Designing a minibinder against a Sphingomonadaceae HTH protein

How does a small helical protein grip a surface that mixes oily side chains with charged ones? Covering nonpolar surface generally favors binding, but taking water away from a charge costs energy unless a partner replaces it. Our target, an HTH cro/C1-type domain-containing protein from Sphingomonadaceae, poses this problem across a site built from helices and loops.

Target sequence: MTAPFHDWYLKEWLATLRKKQADIARDLDWNKARVSLMLRGEQQYTRDSINELAAYLNIRPHELLMHPDDAMALRRLREDAIKIASEAPRDDATEVSSGQRKRAG

The binder has 80 residues, forming two helices joined by a loop.

Starting sequence: DEELEAALEQLEVQIETLRQAVEQAQQWRREVEEIPRRAPGRREAVRGIARRLDRILARWGRRLRRLIRRYREAAEELAQ

Structure prediction before any mutation:
Amino acid sequence: MTAPFHDWYLKEWLATLRKKQADIARDLDWNKARVSLMLRGEQQYTRDSINELAAYLNIRPHELLMHPDDAMALRRLREDAIKIASEAPRDDATEVSSGQRKRAG
Amino acid sequence: DEELEAALEQLEVQIETLRQAVEQAQQWRREVEEIPRRAPGRREAVRGIARRLDRILARWGRRLRRLIRRYREAAEELAQ
């Protein structure tokens, strides 16, 4: 209705990454009005725009469509799943308890 | 007209981008489901992971369906 293109989280990502809209205008050479409208979801964006912003923010393009909390939760869930899956691989990895042997507090 | 065509282009970007995210999350959900089968003692540890993935997938699924509906509606309007 008021923001037909608001299905993204560019504003939230800038806050999370401690960047300002002025940084986008400067670093991507976009005019300030365009950046402001895109932050509000009031400017139509293209595949090039979303890819350019994602590359600038060092995130995946699809992460712009999710809240940073969800994106970071997904990354953490992946790390946790990998960690759990690797602790007892069923083969003969008896020479390694790397986490236990170097926990060295 | 030009406004409708631009809207369709943006919806295509959103749909393709979100579909990719959904496919990735679905792959992780399947991998998480396999962990208890190999390591039954870790069932509770992965249960929380699976629940959060299911919530994300449900949320993204609803958004994806909404985007596809908007795309179809705009495409029909343009064809008129």

All structures and changes in binding here are predictions, and none has been measured. Each design is made from the best one so far, called the parent sequence, and compared with it. Mutations are always in the binder, and target residues are identified as such.

1. Q: True or false: the L53->I design and the parent sequence are predicted to bind about equally? A: True, so L53 stays. In helix 2, leucine only grazes target L74 and L77, while isoleucine rests against L77. Rearranging the same nonpolar atoms seems to matter little here.

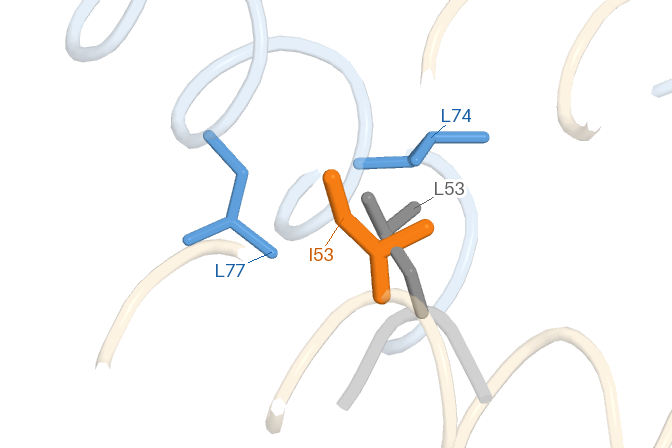
L53->I, with the old side chain in gray, the new one in orange, and target L74 and L77 in blue. Throughout, dashed lines are the polar contacts of just the one model drawn; the discussion ignores those that don't recur across predictions.

2. Q: Is predicted binding lost with R38->N? A: No, it is preserved. Near the end of helix 1, arginine brushes target A85, and asparagine brushes target P89. Neither is much engaged, which may explain the tolerance. The parent sequence stands.

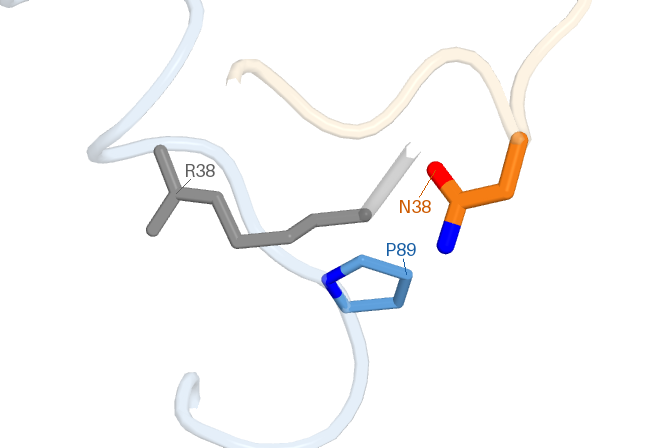
R38->N beside target P89, with the old binder laid onto the new pose.

3. Q: Does R37->S bring stronger predicted binding? A: No, it about matches the parent sequence, which we retain. Neither side chain at this helix 1 position makes steady contact with the target, so there is probably little to gain or lose.

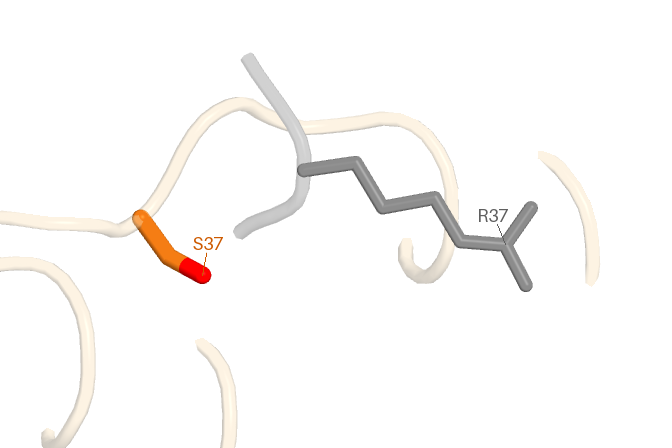
R37->S, with the old binder laid onto the new pose and no target residue close enough to draw.

4. Q: Can you tell me how modelled binding shifts, if at all, with W28->E? A: It hardly shifts, and W28 stays. Tryptophan in helix 1 lies against target R78. Glutamate keeps that contact and adds a salt bridge to it, so charge attraction may roughly repay the loss of the large ring.

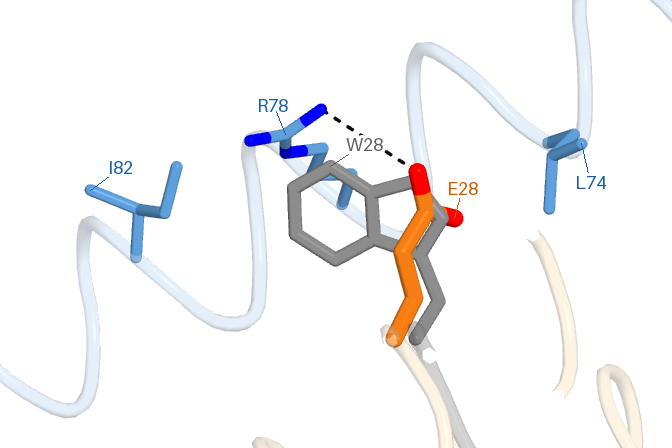
W28->E with target L74, R78 and I82.

5. Q: Suppose we swap in T17->L. Is that an upgrade for predicted binding? A: Yes, an upgrade, and L17 enters the parent sequence. Threonine in helix 1 touches target P61, H62 and L65, and leucine reaches target I50 as well. A longer side chain without a hydroxyl probably suits this largely nonpolar patch better.

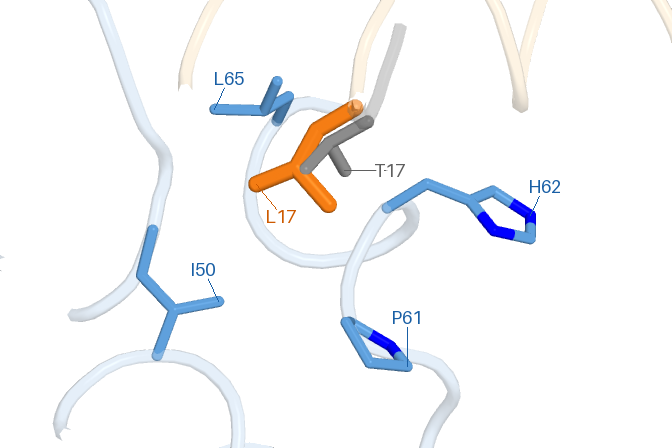
T17->L with target I50, P61, H62 and L65.

6. Q: How does A39->V affect the computed favorability of binding? A: It goes up, and V39 is carried forward. Alanine in the binder's loop scarcely reaches target I84, whereas valine settles against target I84 and A88, plausibly burying more nonpolar surface. Elsewhere, binder Q10 meets target F5 and binder Q24 hydrogen-bonds to target R60, while binder L53 loses contact with target L77.

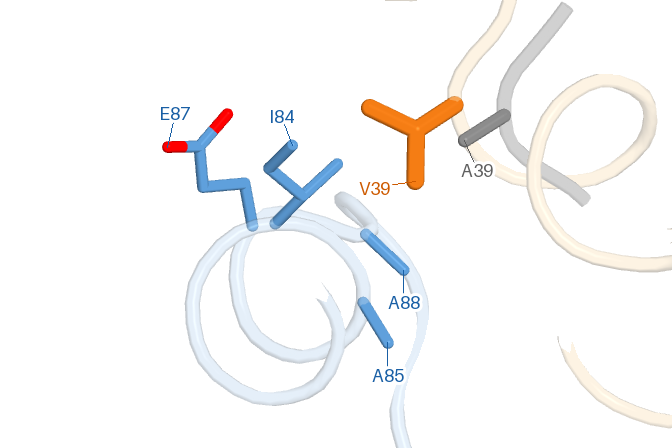
A39->V with target I84, A85, E87 and A88.

7. Q: True or false: R42->L leaves predicted binding about equal to that of the parent sequence? A: False; it is predicted to be far worse, so R42 stays. This loop arginine lies against target I84 and E87 and forms a salt bridge with E87. Leucine retains only I84, and farther away binder L17 loses target H62. The charge pair may help hold the whole binder in position, a job leucine cannot do.

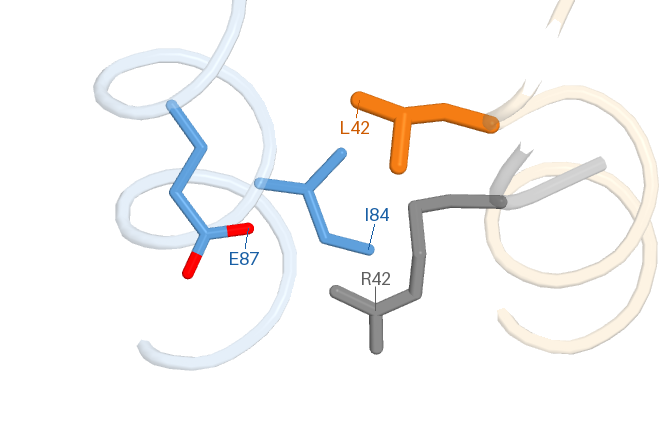
R42->L with target I84 and E87.

8. Q: Is modelled binding lost with W28->F? A: No, it is gained, and F28 joins the parent sequence. Both rings touch target L74, L77, R78 and A81, so their partners alone do not explain the gain. Perhaps the smaller, wholly nonpolar ring fits more comfortably among them. Binder R70 also picks up a contact with target F5.

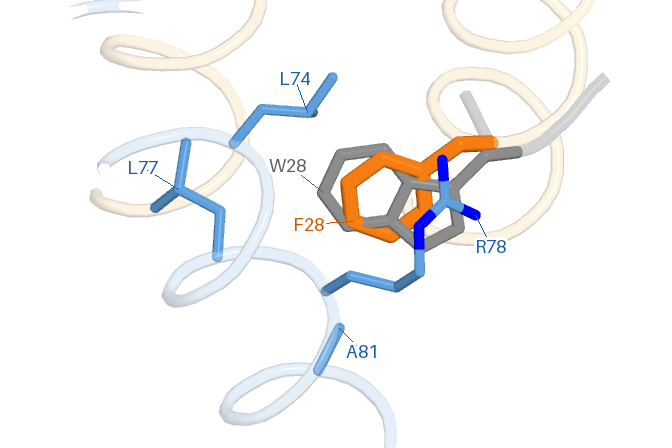
W28->F with target L74, L77, R78 and A81.

9. Q: Does A74->V strengthen predicted binding? A: No, it stays level, and we keep A74. Neither residue at this helix 2 position touches the target steadily, so the added carbons apparently have no target surface to cover.

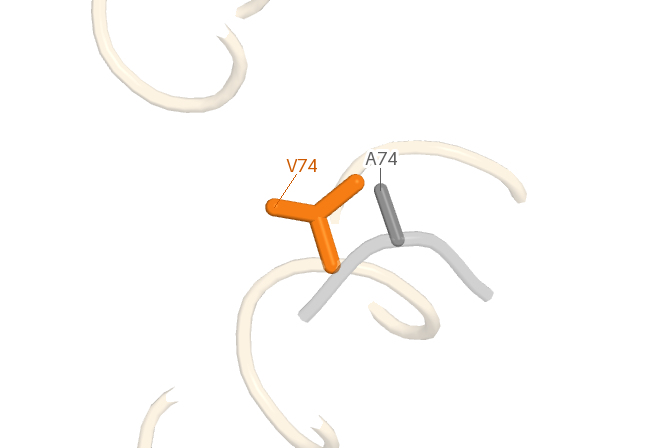
A74->V, with no target residue near enough to draw.

10. Q: Which way, if any, does computed binding move with I56->R? A: It does not move appreciably, so I56 remains. Isoleucine in helix 2 sits against target L74, while arginine only skims target D70, A73 and L77. Binder R70 also loses target F5. No salt bridge appears despite the nearby acid, and the contacts do not explain why the losses cost so little.

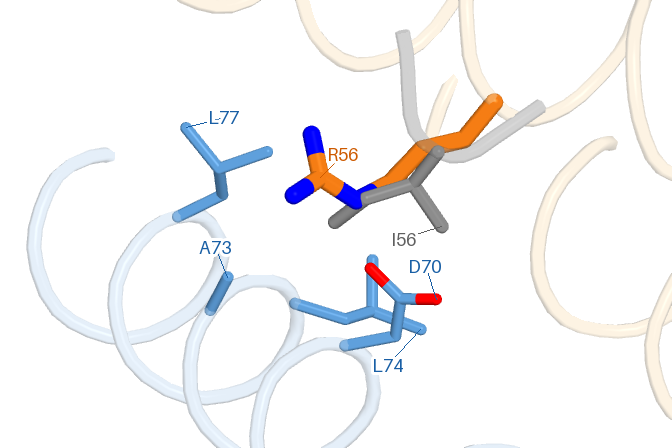
I56->R with target D70, A73, L74 and L77.

11. Q: Suppose someone introduces R70->Y. Would predicted binding benefit? A: No, it is more of a wash, and R70 stays. Both residues meet target F5 from helix 2. Arginine and tyrosine each offer a flat group to an aromatic ring, which may make them interchangeable here.

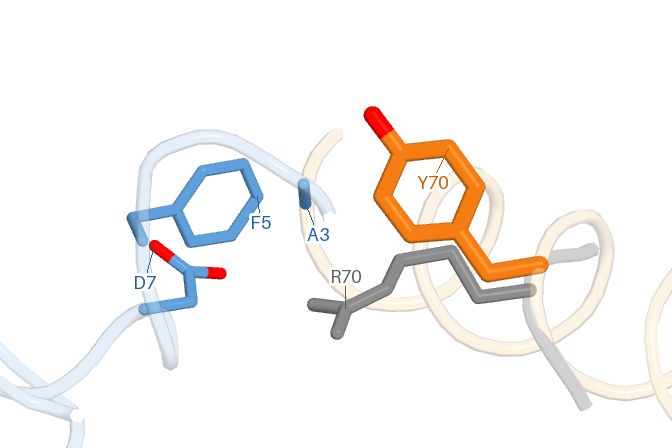
R70->Y with target A3, F5 and D7.

12. Q: What does L67->F do to the predicted favorability of binding? A: It rises, and F67 is carried forward. Leucine in helix 2 touches target F5, whereas phenylalanine lies against target D7. Binder L18 gains contact with target L65, binder R42 with target E87, and binder R63 hydrogen-bonds to target Y9, while binder R70 loses target F5. Aspartate is no obvious partner for a phenyl ring, so the benefit may come from these wider adjustments.

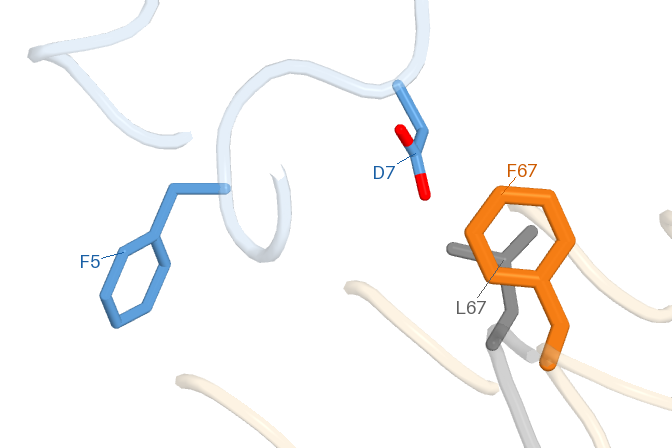
L67->F with target F5 and D7.

13. Q: True or false: a design combining Q10->E, V13->L and Q24->E is predicted to bind about as well as the parent sequence? A: False; it is predicted to bind better, and all three helix 1 mutations are kept. Binder E10 preserves glutamine's hydrogen bond to the backbone of target Y45, adds hydrogen bonds to target H6 and W8, and rests against target H6 and Q44 instead of Y45. Binder L13 extends valine's contact with target R47 to target W8 and T46. Binder E24 forms a salt bridge with target R60, which glutamine only grazes in the parent sequence.

Elsewhere, binder Q14 and L17 gain target W8, and binder F67 gains target L65. Binder Q14 loses its hydrogen bond to target Y45, and binder L17 and L18 lose target I50 and L65, respectively. Carboxylates suit ring NH donors and arginine, and leucine offers reach, but we cannot credit any mutation separately.

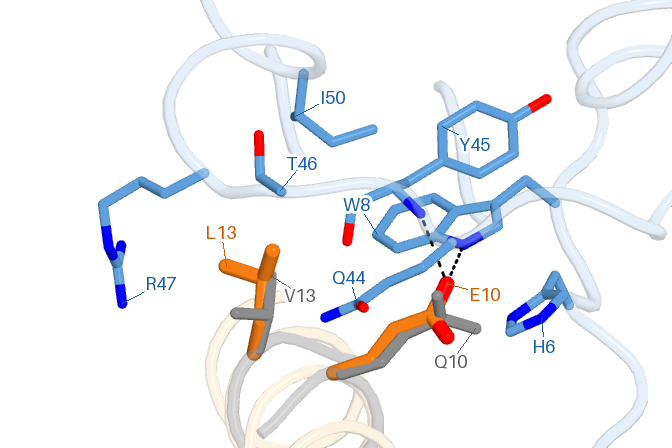
Q10->E and V13->L with target H6, W8, Q44, Y45, T46, R47 and I50.

14. Q: Is predicted binding lost with F28->Y? A: Yes, it declines, so F28 stays. Tyrosine keeps target L74 and R78 but gives up phenylalanine's contacts with target L77 and A81, although binder L53 now meets target L77. The added hydroxyl may be awkward to accommodate among these mostly nonpolar neighbors.

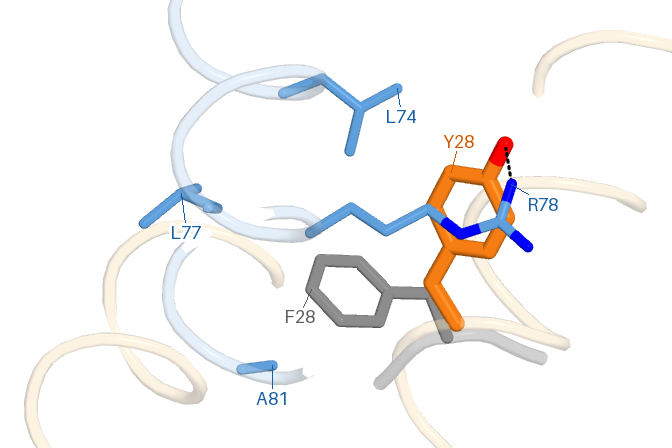
F28->Y with target L74, L77, R78 and A81.

15. Q: Does I49->M give stronger modelled binding than the parent sequence? A: No, the two are about even, and I49 remains. Both side chains reach from helix 2 to target L77, D80 and A81. This spot seems to accept either a branched or a flexible nonpolar residue.

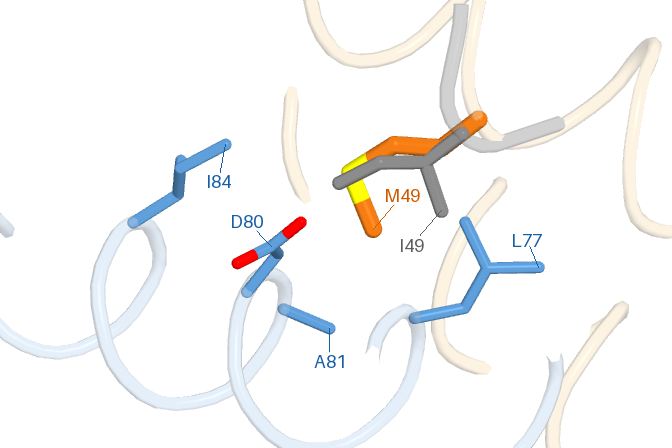
I49->M with target L77, D80, A81 and I84.

16. Q: Can you say how predicted binding shifts, if at all, with F28->W? A: It shifts downward, and we keep F28. Either ring contacts target L74, L77, R78 and A81, so again the partners give no explanation. The reversal agrees with design 8 and suggests that the bulkier ring fits less well.

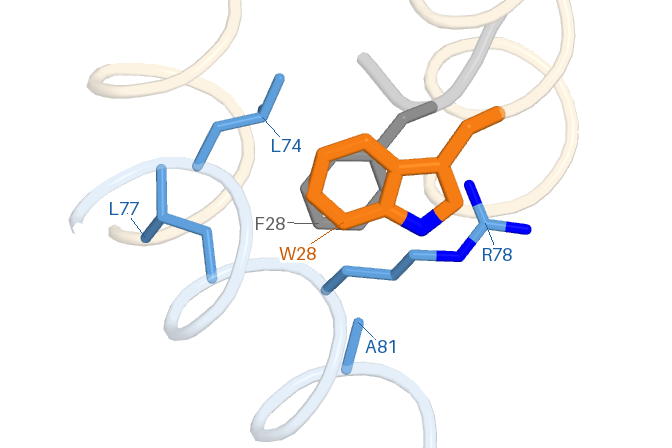
F28->W with target L74, L77, R78 and A81.

17. Q: Suppose we try E10->D. Is an upgrade in binding expected? A: No, it is a wash, so E10 stays. The shorter acid keeps the hydrogen bond to target W8 and touches target F5, but loses glutamate's links to target H6, Q44 and Y45. Binder F67 also loses target L65. New contacts may compensate: binder E9 hydrogen-bonds to target Q44, and binder L13 and L17 reach target I50.

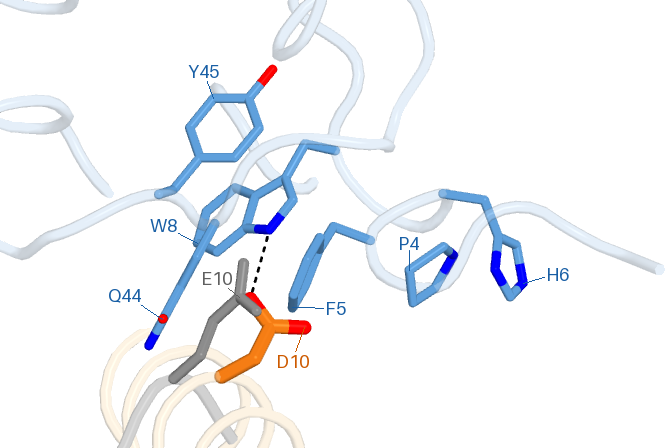
E10->D with target P4, F5, H6, W8, Q44 and Y45.

18. Q: How is the computed favorability of binding affected by E16->P? A: It is essentially unaffected, and E16 remains. Proline removes a salt bridge to target R47 and makes no steady target contact. Binder E10 loses target Q44 and Y45 but gains target F5, binder F67 loses target L65, and binder L13 and L18 gain target I50 and M66, respectively. These exchanges may balance, though proline usually disrupts helices, so its apparent tolerance within helix 1 deserves caution.

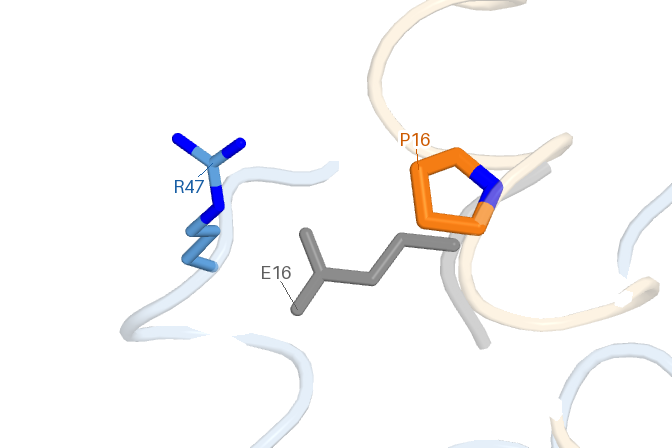
E16->P with target R47.

The best overall is design 13, predicted to bind far better than the starting sequence, with a confidently modelled interface. It carries Q10->E, V13->L, T17->L, Q24->E, W28->F, A39->V and L67->F.

Final sequence: DEELEAALEELELQIELLRQAVEEAQQFRREVEEIPRRVPGRREAVRGIARRLDRILARWGRRLRRFIRRYREAAEELAQ

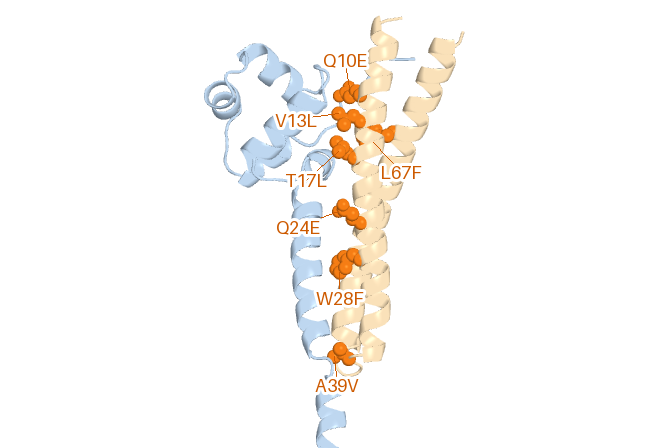
The final complex, with the target pale blue, the binder pale orange, and side chains that differ from the start as orange spheres.

So what does this target want from a binder? Along helix 1, the predictions favor nonpolar side chains of suitable size: leucine at 17 against target W8, P61, H62 and L65, and phenylalanine at 28 against target L74, L77, R78 and A81. They also favor binder E10, L13 and E24 as a group, supplying hydrogen bonds to target H6 and W8, packing around target W8, and a salt bridge to target R60. Aspartate serves about equally at 10.

In the binder's loop, the predictions favor valine at 39 near target A88, and especially arginine at 42 opposite target E87. On helix 2, they favor phenylalanine at 67 and accept isoleucine or methionine at 49. Binder R59 pairs with target D70, binder W60 covers target M66 and L74, and binder R63 pairs with target D7, though no mutation tests these residues.

The predictions argue most strongly against leucine at binder position 42, and also against tyrosine or tryptophan in place of F28. They offer little reward for the mutations tried at binder positions 37, 38 and 74, which have little or no contact with the target.